# Exploring a nanobody interface with a Corynebacterium HTH protein

The target is an HTH cro/C1-type domain-containing protein from Corynebacterium: MAATPRRKTGKPAGDNPELLRLGEHLAERRRELGRLQKETADAAGVSRSTLHAIEHGSSGVRWEKVTAVCGELGLRLLFVEDDREPAAKDAVH

The starting binder is a nanobody: ELQLVESGGGLVQAGGSLTVSCAASGFTGIVLFMGWSRQAPGKERELVAAIYIGGETKYADTVKGRFTISRDNAKNTLYLQMNSLKPEDTAMYYCAKGLLYGNTIAIYWGQGTQVTVSG

Folding the sequences together gives this model.
Amino acid sequence: MAATPRRKTGKPAGDNPELLRLGEHLAERRRELGRLQKETADAAGVSRSTLHAIEHGSSGVRWEKVTAVCGELGLRLLFVEDDREPAAKDAVH
Amino acid sequence: ELQLVESGGGLVQAGGSLTVSCAASGFTGIVLFMGWSRQAPGKERELVAAIYIGGETKYADTVKGRFTISRDNAKNTLYLQMNSLKPEDTAMYYCAKGLLYGNTIAIYWGQGTQVTVSG
């Protein structure tokens, strides 16, 4: 069975719990940094409507746009060994 | 304990099918993506398939139409169904998982499972 996701183009804020959790986390991070949606969208190279969709957990937003927003918000990339907890090590900083 | 355990590799004849799986345990962050990469001897590791948060999937051109990535969230398991296998698919297949913990995106990978396609 293909795992290809179903997109609900044109739907309001999503009903996928994973997307909602991510969106809220990114919005909180943006506010912690004191940034506006327009400012963040411009810097990430996405439209303001795309950032709004991401923050509200909307389905159908392409992964590359999500990663652009993550990078703009300073989310750190860490490569770790497969049997270790990365957050515990990194959280010390 | 965080673990990624690949399994299901083996020897299969050309034209055959094989499913490899990756069991994950102990992960508590937001799963941004999961995927499979492969590395044949003397070659660079290449992305085979990925499934992203929200369910978007991507495949390498060389496997489109033959391979299917899927996940079972209840079992915390990622699958790669490989059909119409070719000798060129022979490689070590690695599971990868990207998670968000606080402000860190951590990428984990497993030790790999060998797939060998003969004929």

The site combines a helical face, including target Leu22, His25 and Trp63, with a strand from Arg76 to Phe79. The binder's CDR1 and CDR2 loops cover the helices, while CDR3 pairs with the strand. Numbering is sequential along each chain, with no antibody scheme. All structures and binding effects here are computed by a prediction model, not measured.

## 1. Positions 102 and 107

What does p.Gly102Ser/p.Ile107Val do to the starting design, our first reference? The predicted effect is strongly negative. In the reference, binder Gly102 hydrogen-bonds through its backbone to target His25, and binder Ile107 rests against target Leu77 and Phe79. The mutant cannot be placed reliably, so its contacts offer no explanation.

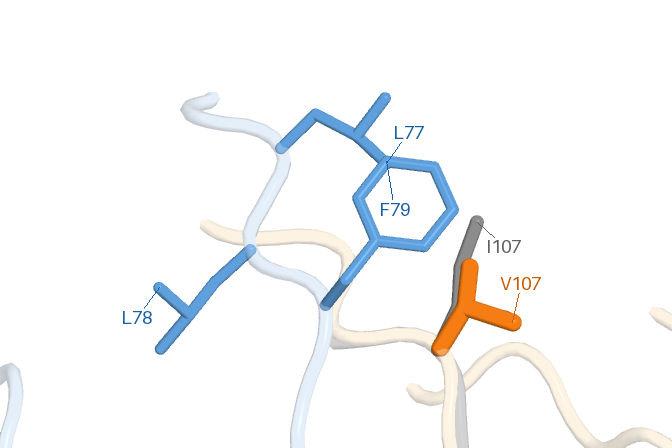
The p.Ile107Val substitution on the reference pose, old side chain gray and new orange, with target Leu77, Leu78 and Phe79 in blue. Only one of the repeated predictions is pictured each time, with dashes for its possible hydrogen bonds; only those that persist from model to model count as bonds in the text.

## 2. Positions 52 and 103

How does p.Tyr52Phe/p.Asn103Asp fare? It outperforms the reference in silico and replaces it. Binder Phe52 still meets target Trp63, so that contact appears not to need the hydroxyl. Binder residue 103 keeps its backbone bond to target Arg76, but trades packing against target Arg29 and Leu75 for a salt bridge with Arg76. That charge pairing may help, although the pose also shifts, bringing binder Ile30 against target His25.

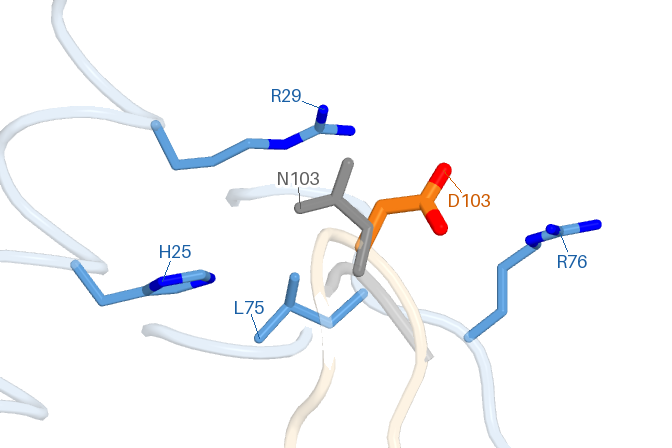
The p.Asn103Asp substitution among target His25, Arg29, Leu75 and Arg76.

## 3. Positions 30 and 52

What about p.Ile30Gln/p.Phe52Gly? It is predicted to be highly deleterious, with no dependable pose. Binder Ile30 had lain against target Arg21, Leu22 and His25, and binder Phe52 against target Trp63. A polar amide and a missing ring probably leave hydrophobic surface poorly covered.

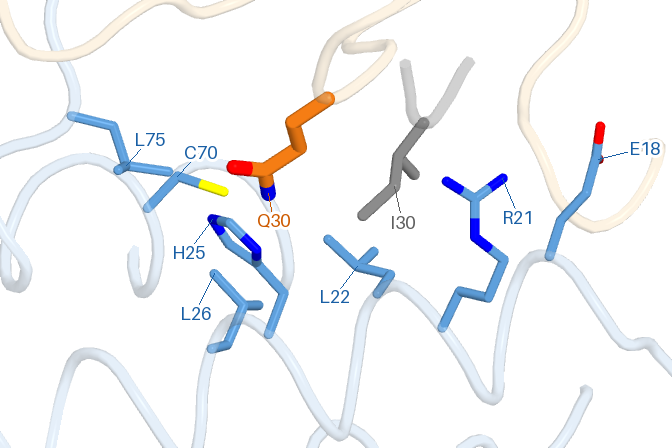
The p.Ile30Gln substitution on the reference pose, near target Arg21, Leu22 and His25.

## 4. Positions 103, 104 and 107

What follows from adding aromatics with p.Asp103Trp/p.Thr104Tyr/p.Ile107Tyr? The mutant underperforms badly in silico, and its placement is uncertain. Tryptophan cannot form the salt bridge to target Arg76, and the tyrosines may crowd target Leu77 to Phe79, where smaller side chains fitted.

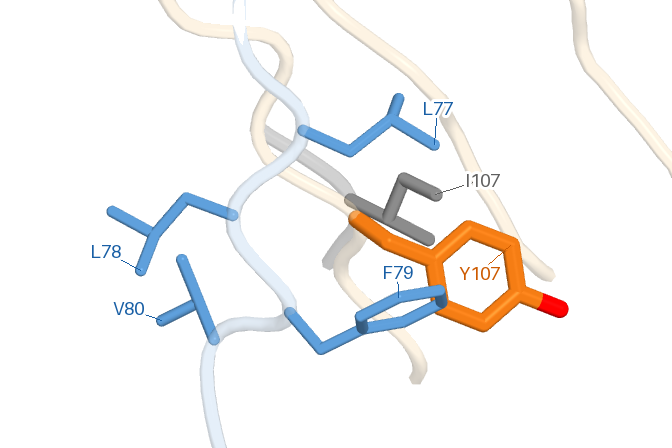
The p.Ile107Tyr substitution on the reference pose, beside target Leu77 to Val80.

## 5. Positions 31 and 105

Where does p.Val31Asn/p.Ile105Tyr lead? Its predicted effect is sharply negative. Binder residue 31 only grazes target Glu18 either way. Binder Tyr105 lies along the strand but lacks isoleucine's backbone bonds to target Arg76 and Leu78. As the pose shifts, binder Asp103 and Ile107 lose backbone bonds too, suggesting that new side-chain contacts cannot compensate for disrupted strand pairing.

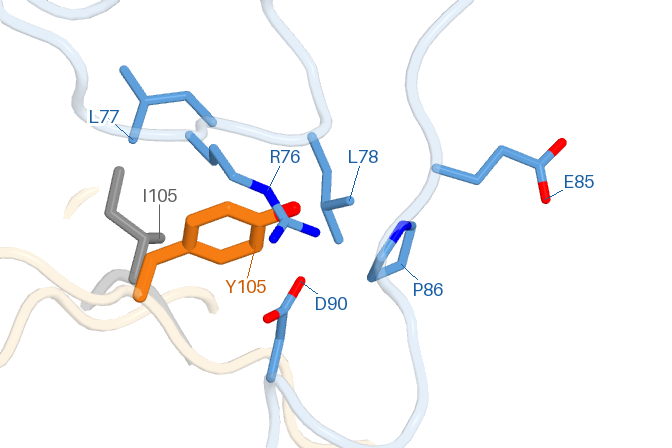
The p.Ile105Tyr substitution by target Arg76 to Leu78, with the old binder overlaid on the new pose.

## 6. Positions 53 and 56

How does CDR2 respond to p.Ile53Thr/p.Glu56Lys? The pair is predicted to be very deleterious, leaving no reliable complex. Binder Ile53 had nestled among target Glu18, Leu19, Leu22 and Trp63, and threonine offers less hydrophobic surface. Binder Glu56 had hydrogen-bonded to the backbone of target Trp63; lysine may instead repel nearby target Arg62.

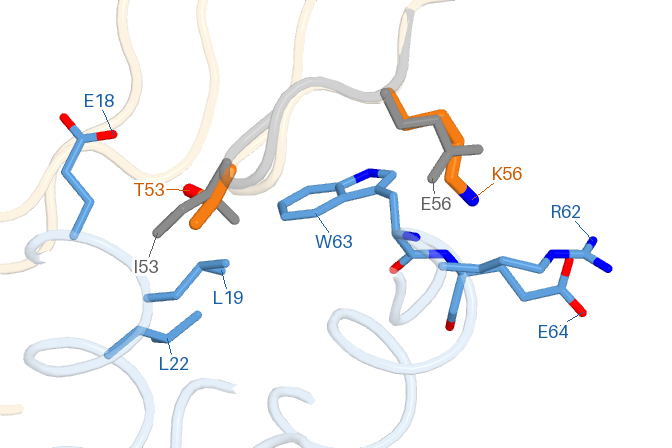
The p.Ile53Thr/p.Glu56Lys substitutions on the reference pose, near target Leu19, Leu22, Arg62 and Trp63.

## 7. Positions 53 and 102

And p.Ile53Lys/p.Gly102Ser? This mutant greatly underperforms in silico and finds no convincing pose. Lysine would bring charge against target Leu19, Leu22 and Trp63, a plausible cost, though serine's share beside target His25 cannot be separated.

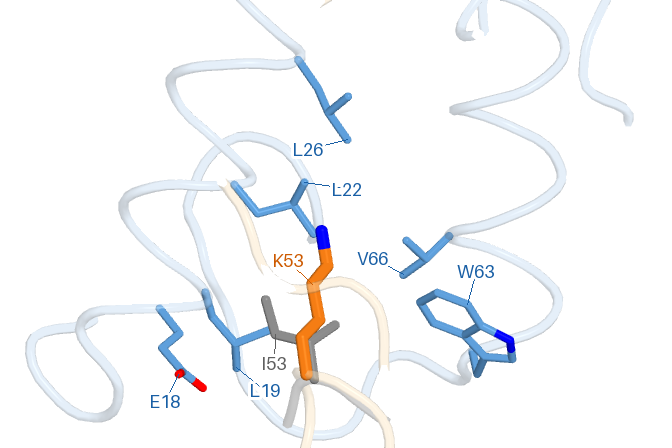
The p.Ile53Lys substitution on the reference pose, among target Glu18, Leu19, Leu22 and Trp63.

## 8. Positions 29 and 103

What would you expect of p.Gly29Ile/p.Asp103Pro? The predicted effect is heavily negative, with the pose unresolved. Binder Gly29 had only brushed target Arg21. Proline has neither aspartate's charge nor a backbone NH, so it could disturb both kinds of link to target Arg76.

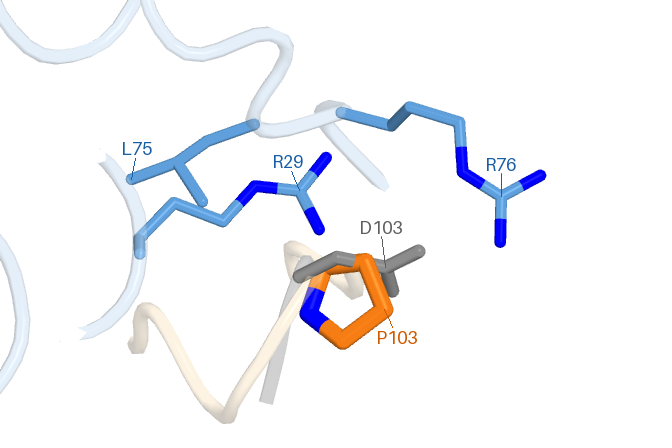
The p.Asp103Pro substitution on the reference pose, near target Arg29, Leu75 and Arg76.

## 9. Positions 52, 56 and 102

Which way does p.Phe52Glu/p.Glu56Ser/p.Gly102His go? It is predicted to be strongly deleterious, and no trustworthy arrangement emerges. Binder Phe52 and Glu56 had both engaged target Trp63, which their replacements may hold poorly. Histidine also adds bulk where binder Gly102 approached target His25.

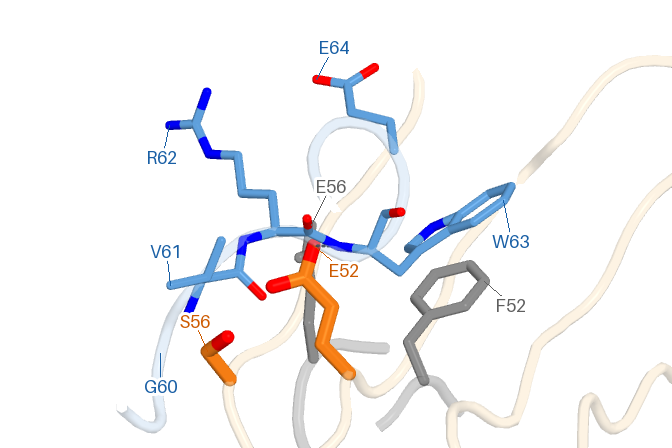
The p.Phe52Glu/p.Glu56Ser substitutions beside target Gly60 to Glu64.

## 10. Positions 33 and 52

What happens with p.Phe33Ile/p.Phe52Tyr? In silico, it underperforms by a wide margin. Binder residue 33 leaves target Trp63 and merely skims target Ala88, whereas the restored binder Tyr52 keeps its Trp63 contact. Losing the ring at 33 is the likelier cause, though it is not tested alone.

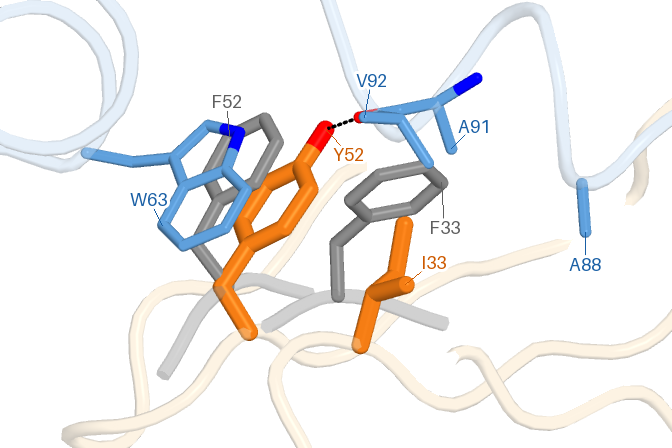
The p.Phe33Ile/p.Phe52Tyr substitutions with target Trp63, Ala88 and Val92.

## 11. Positions 104 and 106

How does p.Thr104Ile/p.Ala106Lys compare? The predicted effect is positive, making this mutant the reference. Binder Ile104 keeps threonine's contact with target Leu78 and also reaches Arg76. Binder Lys106 leans on target Leu78, which alanine hardly reached. Larger side chains may cover the strand better, and binder Glu56 also gains a salt bridge to target Arg62.

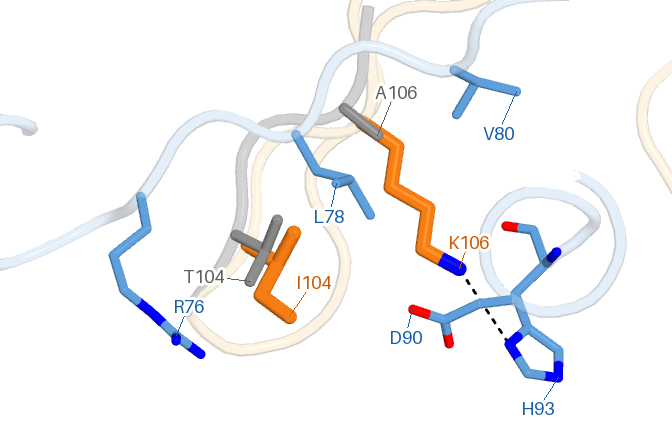
The p.Thr104Ile/p.Ala106Lys substitutions along target Arg76, Leu78 and Val80.

## 12. Positions 99, 102 and 107

What comes of p.Leu99Asp/p.Gly102Ser/p.Ile107Val? It is predicted to be beneficial and becomes the reference. Binder residue 99 has no stable target contact before or after. Binder Ser102 preserves the bond to target His25, and binder Val107 still touches target Phe79 and pairs with Leu78 and Val80. Elsewhere, the backbone of binder Gly29 gains a hydrogen bond to target Arg21.

Two of these substitutions fared very poorly in mutant 1. Asp99 or the intervening changes may account for the reversal, but the local contacts do not explain it.

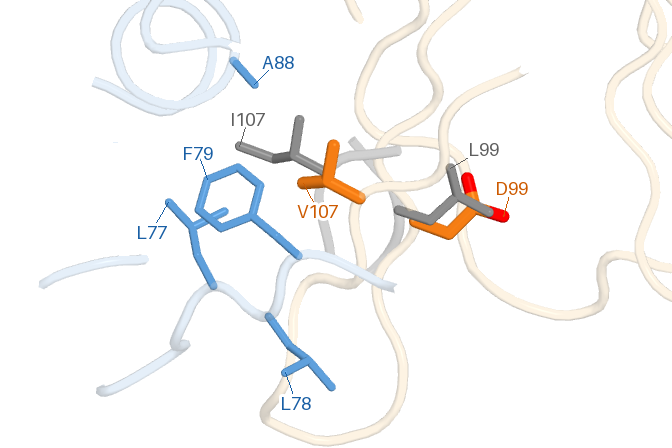
The p.Leu99Asp/p.Ile107Val substitutions with target Leu77 to Phe79 and Ala88.

## 13. Positions 32 and 56

What is the effect of p.Leu32Glu/p.Glu56Arg? The prediction is strongly negative, with no secure placement. Binder Leu32 had touched target Leu22 and Trp63, probably a poor setting for a carboxylate. Arginine at binder position 56 would confront target Arg62 with a like charge in place of a salt bridge.

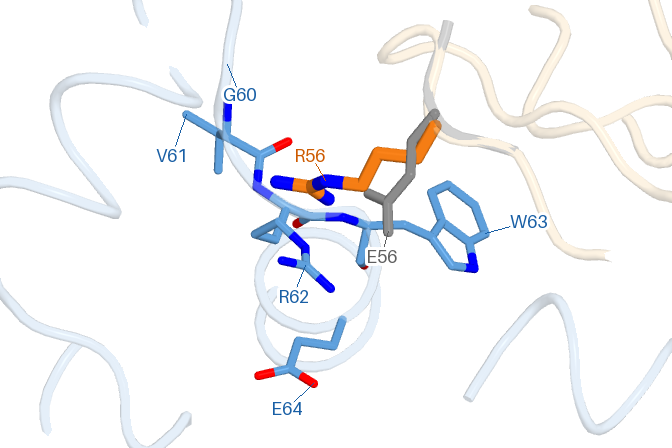
The p.Glu56Arg substitution on the reference pose, near target Arg62, Trp63 and Glu64.

## 14. Positions 30 and 103

How about p.Ile30Met/p.Asp103Trp? It underperforms severely in silico. Binder Met30 loses target His25. Binder Trp103 meets target His25, Arg29 and Leu75 and keeps the backbone bond to Arg76, but forfeits the salt bridge. In the shifted pose, binder Thr28 and Gly29 lose their bonds to target Arg21, and binder Phe33 leaves target Trp63. These losses apparently outweigh the added packing.

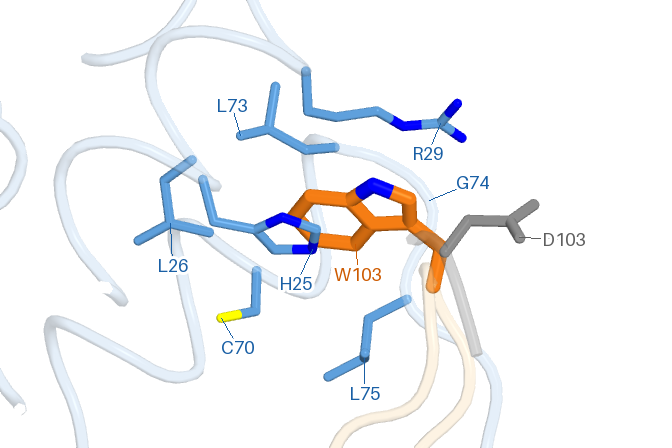
The p.Asp103Trp substitution among target His25, Arg29 and Leu75.

## 15. Positions 53 and 104

What does p.Ile53Phe/p.Ile104Glu bring? A large negative effect is predicted, and the pose is doubtful. Phenylalanine may be too bulky between target Leu19, Leu22 and Trp63. Glutamate could attract target Arg76, but probably covers target Leu78 less well than isoleucine.

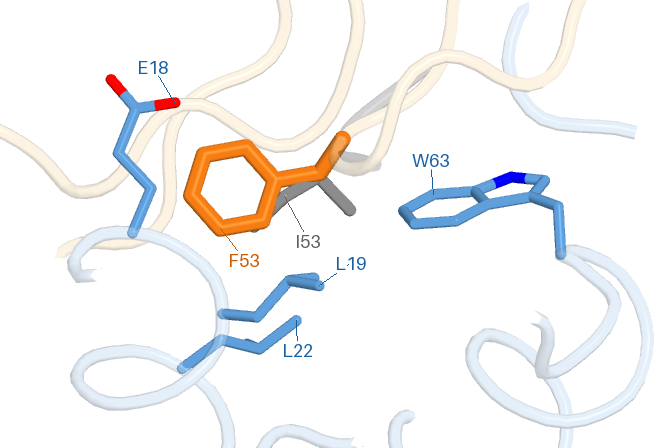
The p.Ile53Phe substitution among target Glu18, Leu19, Leu22 and Trp63.

## 16. Positions 52 and 107

Where does p.Phe52Asn/p.Val107Ala land? It is predicted to be highly deleterious, without a credible pose. Both side chains shrink, plausibly weakening packing against target Trp63 and Phe79, respectively.

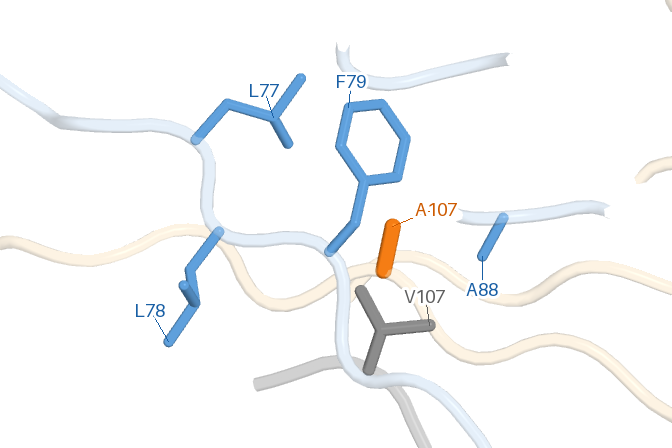
The p.Val107Ala substitution beside target Leu77, Leu78 and Phe79.

## 17. Positions 33 and 100

How does p.Phe33Leu/p.Leu100Trp perform? It greatly underperforms in silico and cannot be positioned with confidence. Binder Phe33 had contacted target Trp63 and Val92, and binder Leu100 target His25 and Leu75. Removing one ring and adding another may spoil the fit at either site.

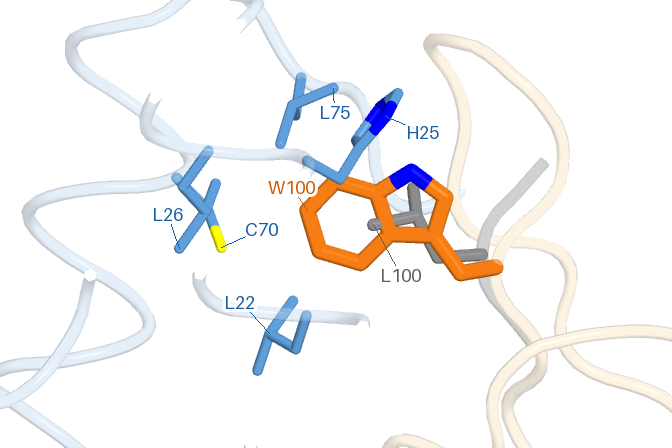
The p.Leu100Trp substitution near target Leu22, His25 and Leu75.

## What the target asks of a binder

The best design is mutant 12, which far outperforms the start in silico: ELQLVESGGGLVQAGGSLTVSCAASGFTGIVLFMGWSRQAPGKERELVAAIFIGGETKYADTVKGRFTISRDNAKNTLYLQMNSLKPEDTAMYYCAKGDLYSDIIKVYWGQGTQVTVSG

It carries p.Tyr52Phe/p.Leu99Asp/p.Gly102Ser/p.Asn103Asp/p.Thr104Ile/p.Ala106Lys/p.Ile107Val, and its interface is modelled with confidence.

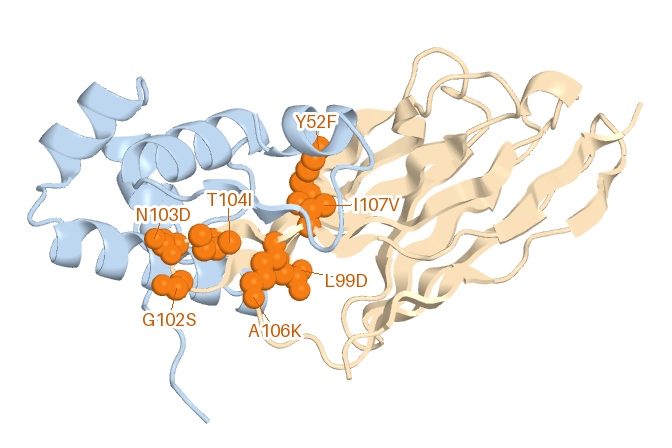
The final complex, with the target pale blue, the binder pale orange and side chains changed from the start as orange spheres.

On the helical face, the predictions favor aliphatic binder residues at 30, 32 and 53 around target Leu22, and aromatic rings at 33 and 52 against target Trp63. They also favor acids at binder positions 56 and 103, facing target Arg62 and Arg76.

Along the target strand, they favor backbone pairing through binder Asp103, Ile105 and Val107, with binder Ile104 and Lys106 covering target Leu78. Because substitutions always come in groups, these preferences remain inferences. The patterns to avoid appear to be polar or charged groups in the hydrophobic patch, positive charge at binder position 56, and bulky rings or proline in the strand-pairing stretch of CDR3.